# Optimizing a Minibinder Against a DUF3291 Domain Protein

The target is a DUF3291 domain-containing protein from Pseudonocardiaceae, and the binder is a 65-residue minibinder built from three helices. Every structure and every outcome below is a prediction model's view of the interface, not a laboratory measurement.

Target sequence: MPRAFYHFTCEHRARSIQRSLELRPNRHPLLGHWLVWLTDLPQPDRWGLGLTSNWLTCDRTAVRVSVQPTDDIVRWSAWALWHKVPPVMLDVLHENARPEHWWVATVPLRISDVAAATSRGLRRTS

Starting binder sequence: MTREELIEYLRENLEEIHEITKKQGLSMDIKEKLRKALDEGKDEETFELLKDFIKAGINGEDPNQ

The predicted pose of the binder on its target:
Amino acid sequence: MPRAFYHFTCEHRARSIQRSLELRPNRHPLLGHWLVWLTDLPQPDRWGLGLTSNWLTCDRTAVRVSVQPTDDIVRWSAWALWHKVPPVMLDVLHENARPEHWWVATVPLRISDVAAATSRGLRRTS
Amino acid sequence: MTREELIEYLRENLEEIHEITKKQGLSMDIKEKLRKALDEGKDEETFELLKDFIKAGINGEDPNQ
């Protein structure tokens, strides 16, 4: 079990999350399940998580929301197997991605931190 | 399930998908492009839009938050 989980989002959605102190499930439009989507990677995986998709109206690489581990958080691969996600959908979701880092929950999760993501290539620090 | 079966499933369910995406703040311009590509039988374009859409769906958020 990783020490922390992350959700990447845009500034205006992060303000709503900060007010509620919760990450709430969203219904995937084709899977039909209500899930909180998380990664165990602390930096945004732009292509793998679809953070820069043309279907999105805002930059989802702007803010990182952190969640502490709970028993409600399970690996995406295990969840997908148990819920028999169609193989063609898995192929699409996993293309150019690292799904071994994906985790999901079916209940709202209490957040532990909200921070600006370090997604800019302008500056490097050690 | 084949790619063709997934495309047909999307075609049959596009209005329900529209309601979900509208509530989650996803772009409606791309829905119209997807509908047009589906109607014109442009399988490659349809599948590329579909892949992007499926991936983007993991980034939706609760509309009441």
């Amino acid at each position: 079990m990783p020490r922390a989980f992350y959700h990447f989002t845009c500034e205006h959605r992060a303000r709503s999350i900060q007010r509620s102190l919760e990450l709430r499930p969203n219904r995937h439009p084709l899977l039909g399940h209500w899930l909180v989507w998380l990664t165990d990677l602390p930096q945004p995986d732009r292509w793998g998580l679809g953070l820069t998709s043309n279907w999105l109206t805002c930059d989802r690489t702007a803010v990182r929301v952190s969640v502490q581990p709970t028993d409600d958080i399970v690996r995406w691969s295990a969840w997908a197997l148990w819920h028999k996600v169609p193989p063609v959908m898995l192929d699409v979701l996993h293309e150019n991605a690292r799904p071994e880092h994906w985790w999901v929950a079916t209940v709202p999760l209490r957040i532990s931190d909200v921070a600006a993501a370090t997604s800019r290539g302008l500056r490097r620090t050690s | 399930m084949t790619r063709e079966e997934l495309i047909e499933y999307l075609r049959e369910n596009l209005e329900e998908i529209h309601e979900i995406t509208k509530k989650q703040g996803l772009s409606m311009d791309i829905k119209e492009k997807l509908r047009k590509a589906l109607d014109e039988g442009k399988d490659e374009e349809t599948f590329e839009l579909l892949k992007d859409f499926i991936k983007a769906g993991i980034n939706g958020e609760d509309p009441n938050q």

The site combines several surfaces. Target loop residues P29 and L30 formed a greasy patch beside W55, which stood in a second loop running from G50 to T57. Strand residues W37 and W102 lay near L49, and a helix offered V88, M89, V92 and L93. Arginines R13, R24, R27 and R60 added positive charge around these surfaces.

The binder's third helix, roughly residues 49 to 59, supplied much of the starting contact. Helix 1 reached P29, L30 and R27, while helix 2 leaned on W55. Each step below altered the incumbent, the best design so far. A variant replaced it only if it was predicted to be better.

## 1. D to A at position 52, K to E at position 55

Both residues sat on helix 3. Binder D52 hydrogen-bonded to the target's S53 and packed against S53 and W55. Binder K55 reached the backbone of G48, L93 and E95 and lay against L49, G50 and L93.

With D to A at position 52 and K to E at position 55, the binder was predicted to bind less tightly, so the incumbent stayed. The model gave no reliable placement for either new side chain. One plausible reason is charge: glutamate put a negative group where lysine had been, near the target's E95. The two effects cannot be separated.

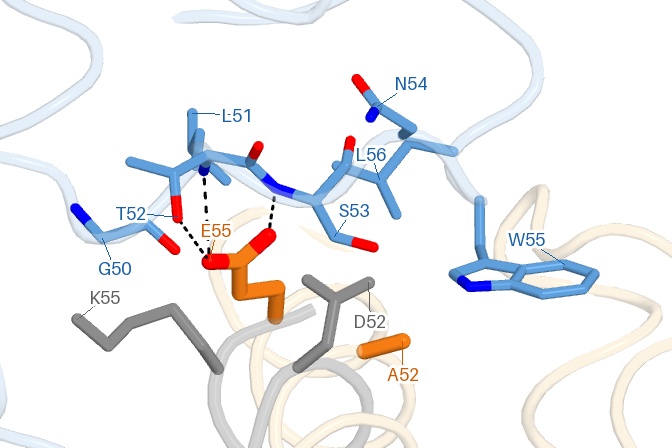
Binder substitutions D to A at 52 and K to E at 55, near target residues S53, W55 and L56; old side chains are gray, new ones orange and target residues blue. Dashes in these pictures mark polar contacts in a single prediction; the text counts only contacts that most of the models share.

## 2. I to L at position 54, I to M at position 58

Binder I54, on helix 3, packed against the target's L30, M89, V92 and L93, and its backbone hydrogen-bonded to H28. One turn later, I58 touched W37 and L49.

The pair left the binder equally good by prediction, and the incumbent was kept. L54 held the H28 bond, L30 and V92 but lost M89 and L93. M58 kept its partners and added L93 and W102. All these side chains are hydrophobic, so the gains and losses may simply have offset one another.

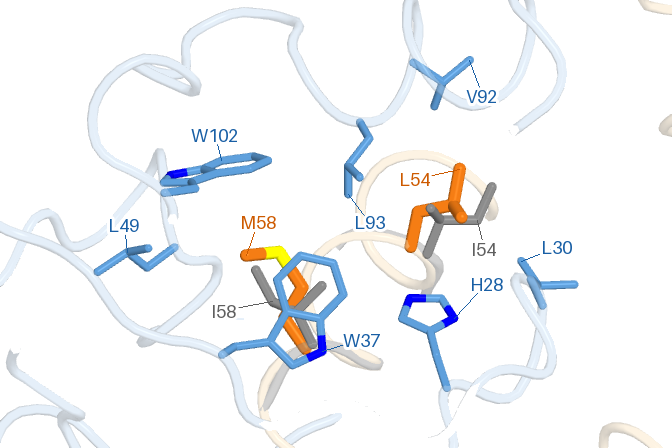
I to L at 54 and I to M at 58, with target residues L30, W37, V92, L93 and W102.

## 3. Q to N at position 65

Q65 was the binder's last residue. Its side chain hydrogen-bonded to the target's S20 and to the backbone of E22, and it packed on S16, I17 and R24.

In terms of predicted binding, Q to N at position 65 was neither a gain nor a loss, and the incumbent stood. The shorter N65 kept S20 and R24 but gave up the rest. Contacts at this chain end may contribute little.

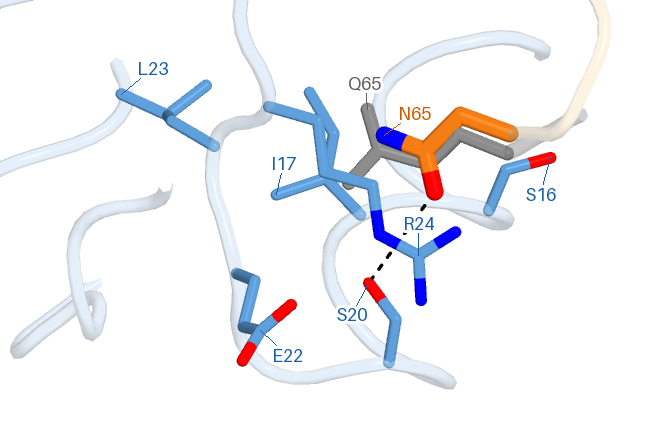
Q to N at 65, with target residues S16, S20, E22 and R24.

## 4. L to E at position 50, A to L at position 56

On helix 3, binder L50 made only slight contact with the target's L30, while the small A56 lay against W55 and L56.

This variant was predicted to bind less tightly than the incumbent, which therefore remained. Neither new residue was placed with confidence. The glutamate brought charge toward a hydrophobic neighbor, and the leucine brought bulk to a spot held by alanine; either could have been the cause.

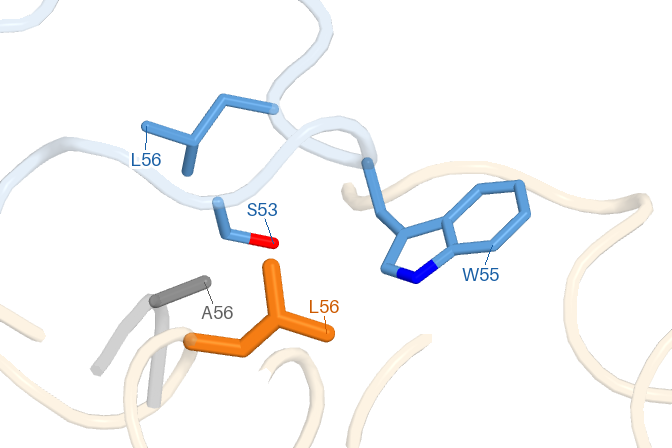
A to L at 56, with target residues S53, W55 and L56.

## 5. Q to L at position 65

The chain end was altered again, this time by replacing the polar Q65 with a hydrophobic residue. The original still touched S16, I17, S20, E22 and R24 on the target.

With Q to L at position 65, the binder likely ranked alongside the incumbent, which was retained. L65 lost all of those contacts and packed on the target's R13 instead. That so complete a change made no predicted difference again suggests a position of minor weight.

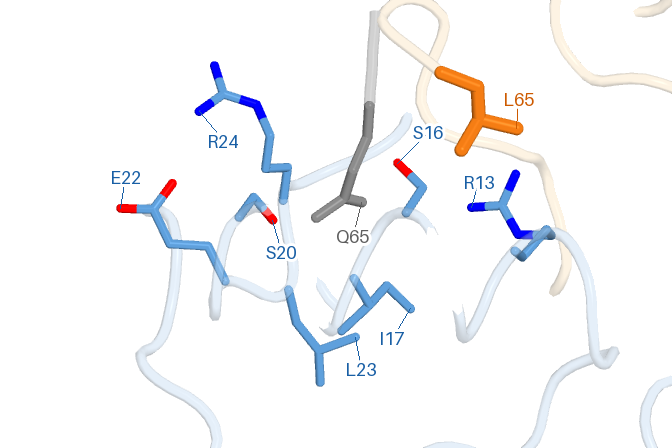
Q to L at 65, with target residues R13, S16, S20 and R24.

## 6. G to D at position 25

G25 sat in the loop between helices 1 and 2, where its backbone hydrogen-bonded to the target's T57.

With D to replace G at position 25, the binder was predicted to bind just as tightly, and the incumbent was not changed. The aspartate formed a salt bridge with the target's R13 and a hydrogen bond with H12, and the backbone link to T57 persisted. Elsewhere, K55 lost its bond to the backbone of G48. The contacts alone do not explain why the new salt bridge brought no predicted benefit.

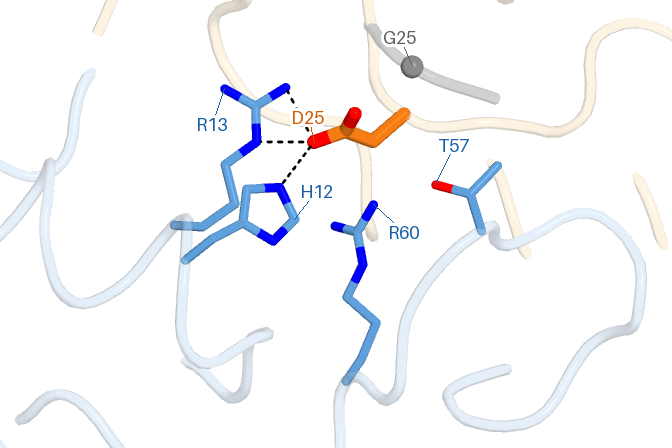
G to D at 25, with target residues H12, R13 and T57.

## 7. L to F at position 26, I to Y at position 54

Binder L26, in the same loop, only grazed the target's W55, L56 and T57. I54 packed on L30, M89, V92 and L93, with its backbone bonded to H28.

These two substitutions left a binder predicted to be weaker, so they were set aside. F26 packed more fully on W55 and L56. Y54 kept the H28 bond and the L30 and V92 contacts and gained packing on H28, but lost M89 and L93. Tyrosine's larger, partly polar ring may have suited this greasy pocket poorly, though the pair was not tested apart.

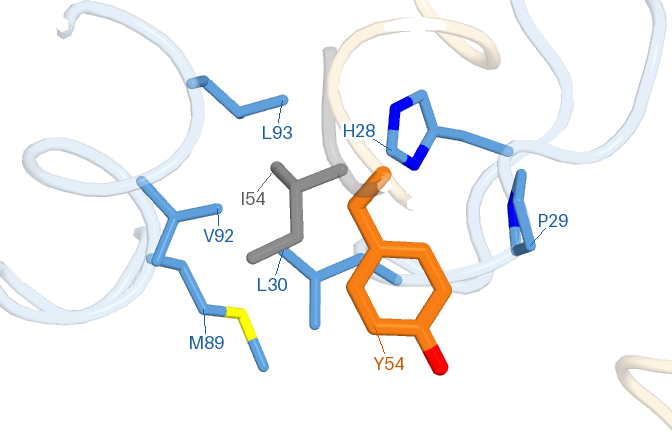
I to Y at 54, with target residues H28, L30, M89, V92 and L93.

## 8. I to Y at position 17, L to V at position 50

Binder I17, on helix 1, packed against the target's L30. L50, on helix 3, brushed the same residue.

In terms of predicted binding, the pair was a step backward, and the incumbent stayed. Y17 shifted to P29, and V50 had no steady partner. Together the substitutions removed both side chains' contact with L30, a likely reason for the loss, although helix 1 also lost packing on R27.

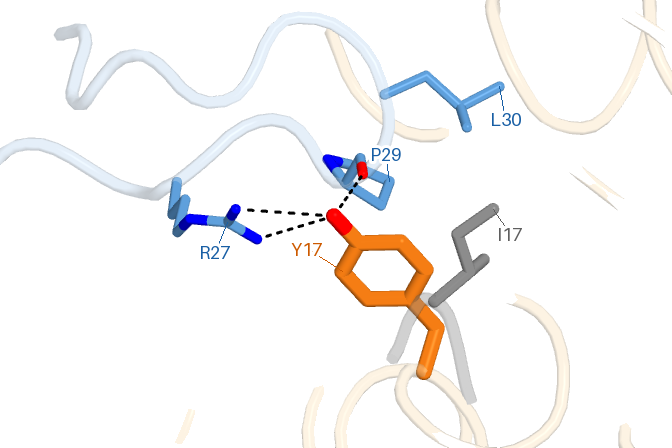
I to Y at 17, with target residues R27, P29 and L30.

## 9. R to Q at position 3, F to P at position 53

Binder R3, on helix 1, barely met the target's V88. F53, on helix 3, packed on P29, L30 and W55.

The variant was predicted to bind about as tightly as the incumbent, which was kept. Q3 made no lasting contact. P53 still reached L30 and W55 but not P29. Proline is usually unwelcome within a helix, so the even result is surprising, and the contacts do not settle it.

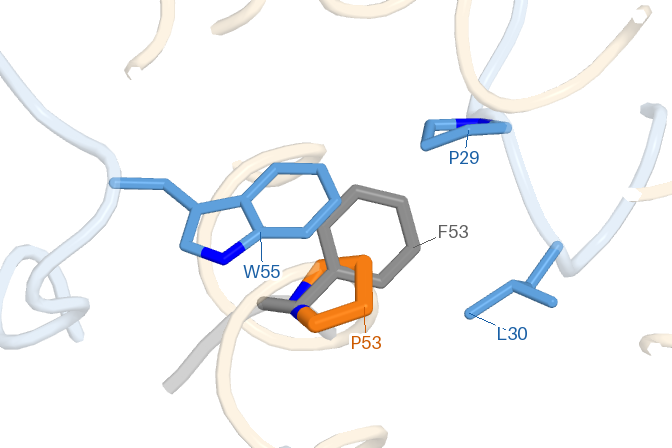
F to P at 53, with target residues P29, L30 and W55.

## 10. F to R at position 53

The same F53, with its contacts to P29, L30 and W55, was next exchanged for a long, charged residue.

With R to replace F at position 53, the binder likely ranked alongside the incumbent, so nothing was carried forward. R53 packed on P29 and W55 but lost L30. Arginine's long chain can still lie against hydrophobic surfaces, which may be why the loss of the aromatic ring was tolerated.

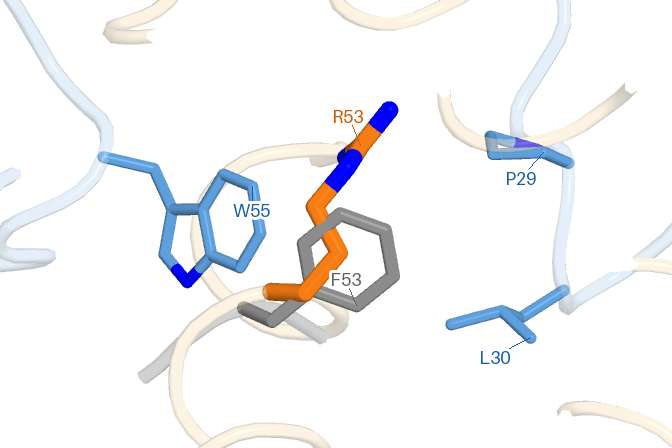
F to R at 53, with target residues P29, L30 and W55.

## 11. Y to R at position 9, I to L at position 30

Binder Y9, on helix 1, made light contact with the target's L30. I30, on helix 2, packed on N54 and W55.

With both substitutions, the binder was predicted to bind just as tightly, and the incumbent held. R9 packed on L30, while L30 of the binder kept W55 and lost N54. Isoleucine and leucine are similar in size and greasiness, which fits a neutral result at position 30.

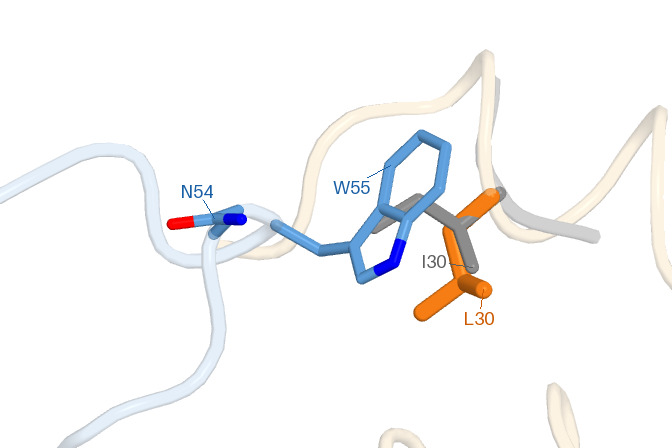
I to L at 30, with target residues N54 and W55.

## 12. S to I at position 27, L to R at position 50

Binder S27, in the loop before helix 2, packed on the target's W55 and joined it through a backbone-to-backbone hydrogen bond. L50 lightly touched L30.

The pair left a binder predicted to be much weaker, and it was discarded. Neither new side chain had a trustworthy placement. Isoleucine is bulkier and greasier than serine, and arginine brought charge toward L30; the step cannot say which mattered more.

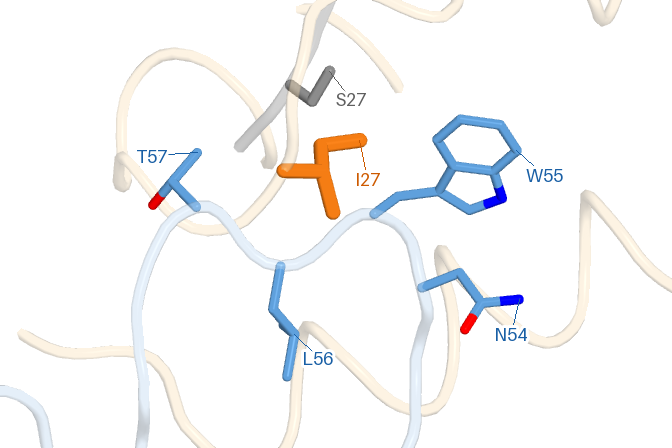
S to I at 27, with target residues N54, W55, L56 and T57.

## 13. G to N at position 60

G60 followed helix 3, and its backbone hydrogen-bonded to the target's N26.

In terms of predicted binding, G to N at position 60 was neither a gain nor a loss, so the incumbent continued. N60 lost the N26 bond, but its side chain bonded to the backbone of R27 and packed on P29. One set of contacts appears to have replaced another.

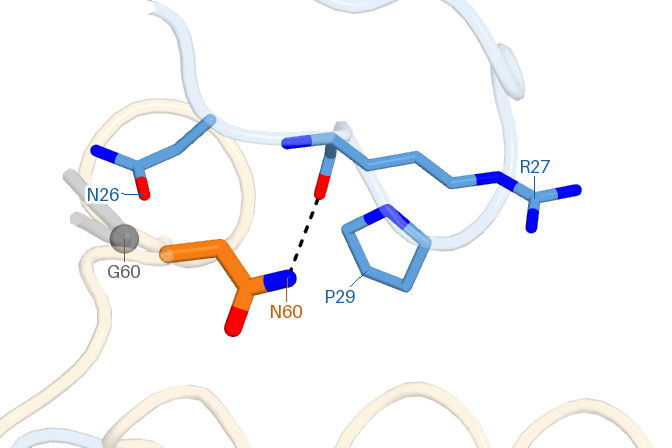
G to N at 60, with target residues N26, R27 and P29.

## 14. L to F at position 26, I to M at position 58

Two earlier substitutions now met for the first time. Binder L26 grazed W55, L56 and T57, and I58 packed on W37 and L49.

This variant was predicted to bind more tightly than the incumbent and replaced it. F26 packed on the target's L56, and M58 spanned W37, L49, L93 and W102. Greater hydrophobic reach at both positions is a reasonable explanation, but the gain belongs to the pair: each substitution had earlier appeared with a different partner without improvement.

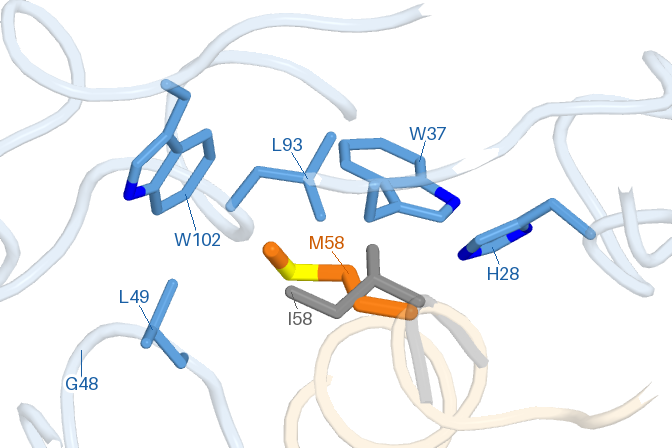
I to M at 58, with target residues W37, L49, L93 and W102.

## 15. M to Q at position 28, K to M at position 31

Both positions lay on helix 2, and neither M28 nor K31 had a steady contact with the target.

With these substitutions, the binder likely ranked above the incumbent, and both were carried forward. Q28 still touched nothing, whereas M31 packed on the target's W55. Exchanging a charged side chain for a hydrophobic one beside tryptophan may have helped, though the share due to Q28 is unknown.

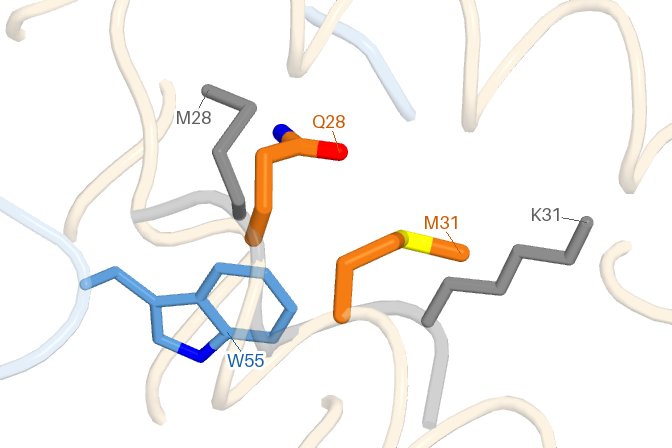
M to Q at 28 and K to M at 31, with target residue W55.

## 16. F to L at position 53

Position 53 returned, now in the improved background. F53 still packed on the target's P29, L30 and W55.

With L to replace F at position 53, the binder was predicted to bind much more tightly, and it became the incumbent. L53 kept all three partners, while T21 regained P29 and Q24 packed on N26 and R27. A smaller hydrophobic residue may have let the neighboring helix settle closer, but the contact changes are modest beside so large a predicted gain.

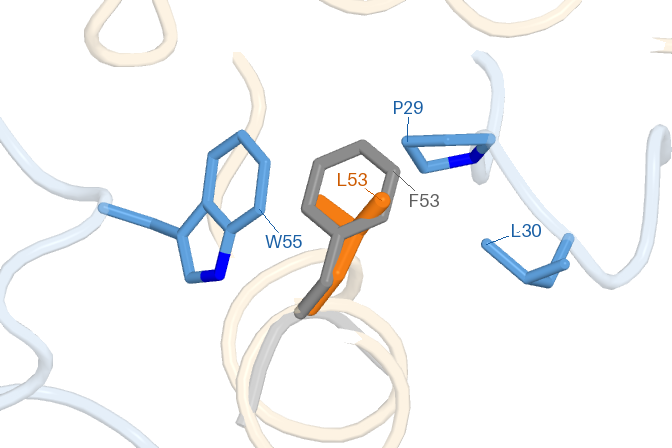
F to L at 53, with target residues P29, L30 and W55.

## 17. S to D at position 27, I to L at position 54

S27 retained its packing and backbone bond to the target's W55. I54 packed on L30, V92 and L93, with its backbone bonded to H28.

The pair left a binder predicted to be equally good, so the incumbent was unchanged. D27 preserved both W55 contacts, and L54 kept every partner and added M89. Elsewhere, D62 lost its salt bridge with R24. Similar side chains at 54 and preserved contacts at 27 are consistent with the even result.

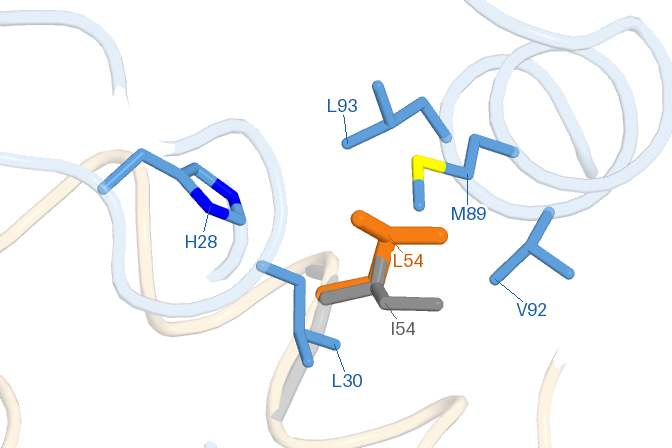
I to L at 54, with target residues H28, L30, M89, V92 and L93.

## 18. D to N at position 52

Binder D52 still hydrogen-bonded to the target's S53 and packed on W55.

In terms of predicted binding, D to N at position 52 was neither a gain nor a loss, and the incumbent stayed. N52 only skimmed S53 and W55, while K51 formed a salt bridge with E95. Asparagine is close to aspartate in size and remains polar, which may explain the tolerance.

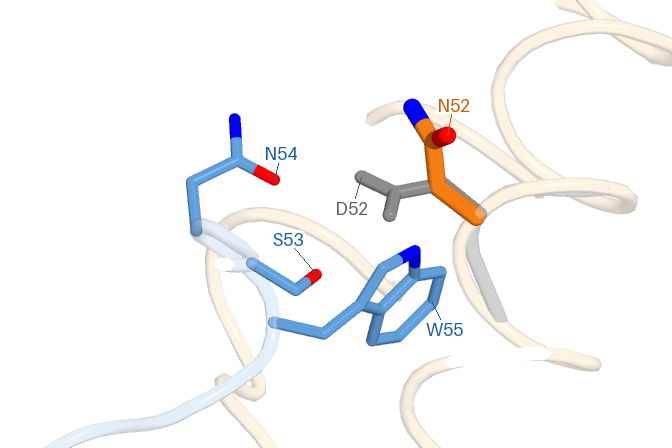
D to N at 52, with target residues S53, N54 and W55.

## 19. L to W at position 53, D to Q at position 62

L53 packed on the target's P29, L30 and W55. D62, in the tail after helix 3, formed a salt bridge with R24.

The variant was predicted to bind far less tightly than the incumbent, which was retained. W53 touched the same three residues, but M1 lost P86, I20 lost R27 and T21 lost P29. Q62 kept contact with R24 without the salt bridge. Tryptophan's bulk may have disturbed the neighboring contacts, yet the lost charge pair could also have contributed.

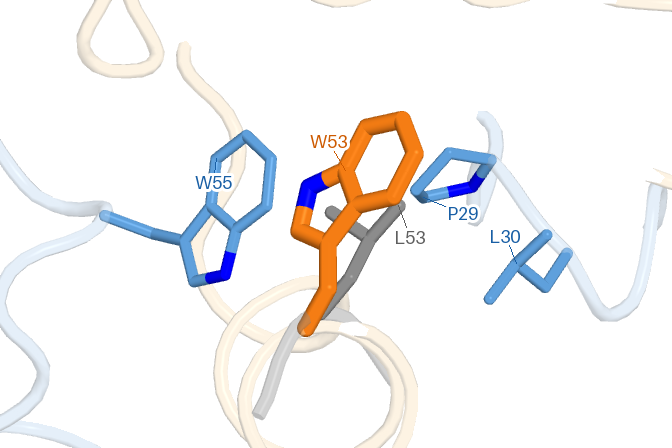
L to W at 53, with target residues P29, L30 and W55.

## The final design

The best design was therefore the one reached at step 16, carrying F26, Q28, M31, L53 and M58. It was predicted to be far better than the starting binder.

Final binder sequence: MTREELIEYLRENLEEIHEITKKQGFSQDIMEKLRKALDEGKDEETFELLKDLIKAGMNGEDPNQ

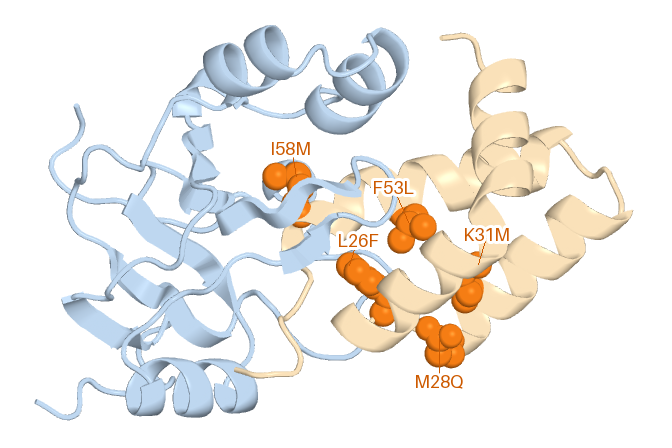
The whole final complex, with the target pale blue, the binder pale orange and the side chains that differ from the start shown as orange spheres.

## What this target wants from a binder

The predictions favor a hydrophobic helix 3 set between the target's P29, L30 and W55 on one side and V92, L93, W37 and W102 on the other. Position 53 gave the clearest lesson. Leucine was strongly favored over phenylalanine in the later background; proline (paired with another change) and arginine had merely matched phenylalanine earlier, and tryptophan fared badly in a pair. The contact list alone would not have revealed this, since tryptophan touched the same residues as leucine.

At position 54, isoleucine or leucine suited the pocket, while tyrosine appeared only in a weaker pair. Methionine at 58 is favored alongside phenylalanine at 26, and methionine at 31 offers W55 a hydrophobic partner, though all three gains came from paired substitutions. Position 52 accepted aspartate or asparagine; alanine was seen only in a losing pair with a charge reversal at 55, where keeping lysine is the cautious choice.

Position 27 tolerated serine or aspartate, but isoleucine belonged to a much weaker pair. Replacements for L50 always accompanied losses, never alone, so leucine is the safer option there. Positions 25, 60 and 65 tolerated the changes tried. The salt bridges from E16 to R27 and E61 to R60 were never tested directly, and their value remains open.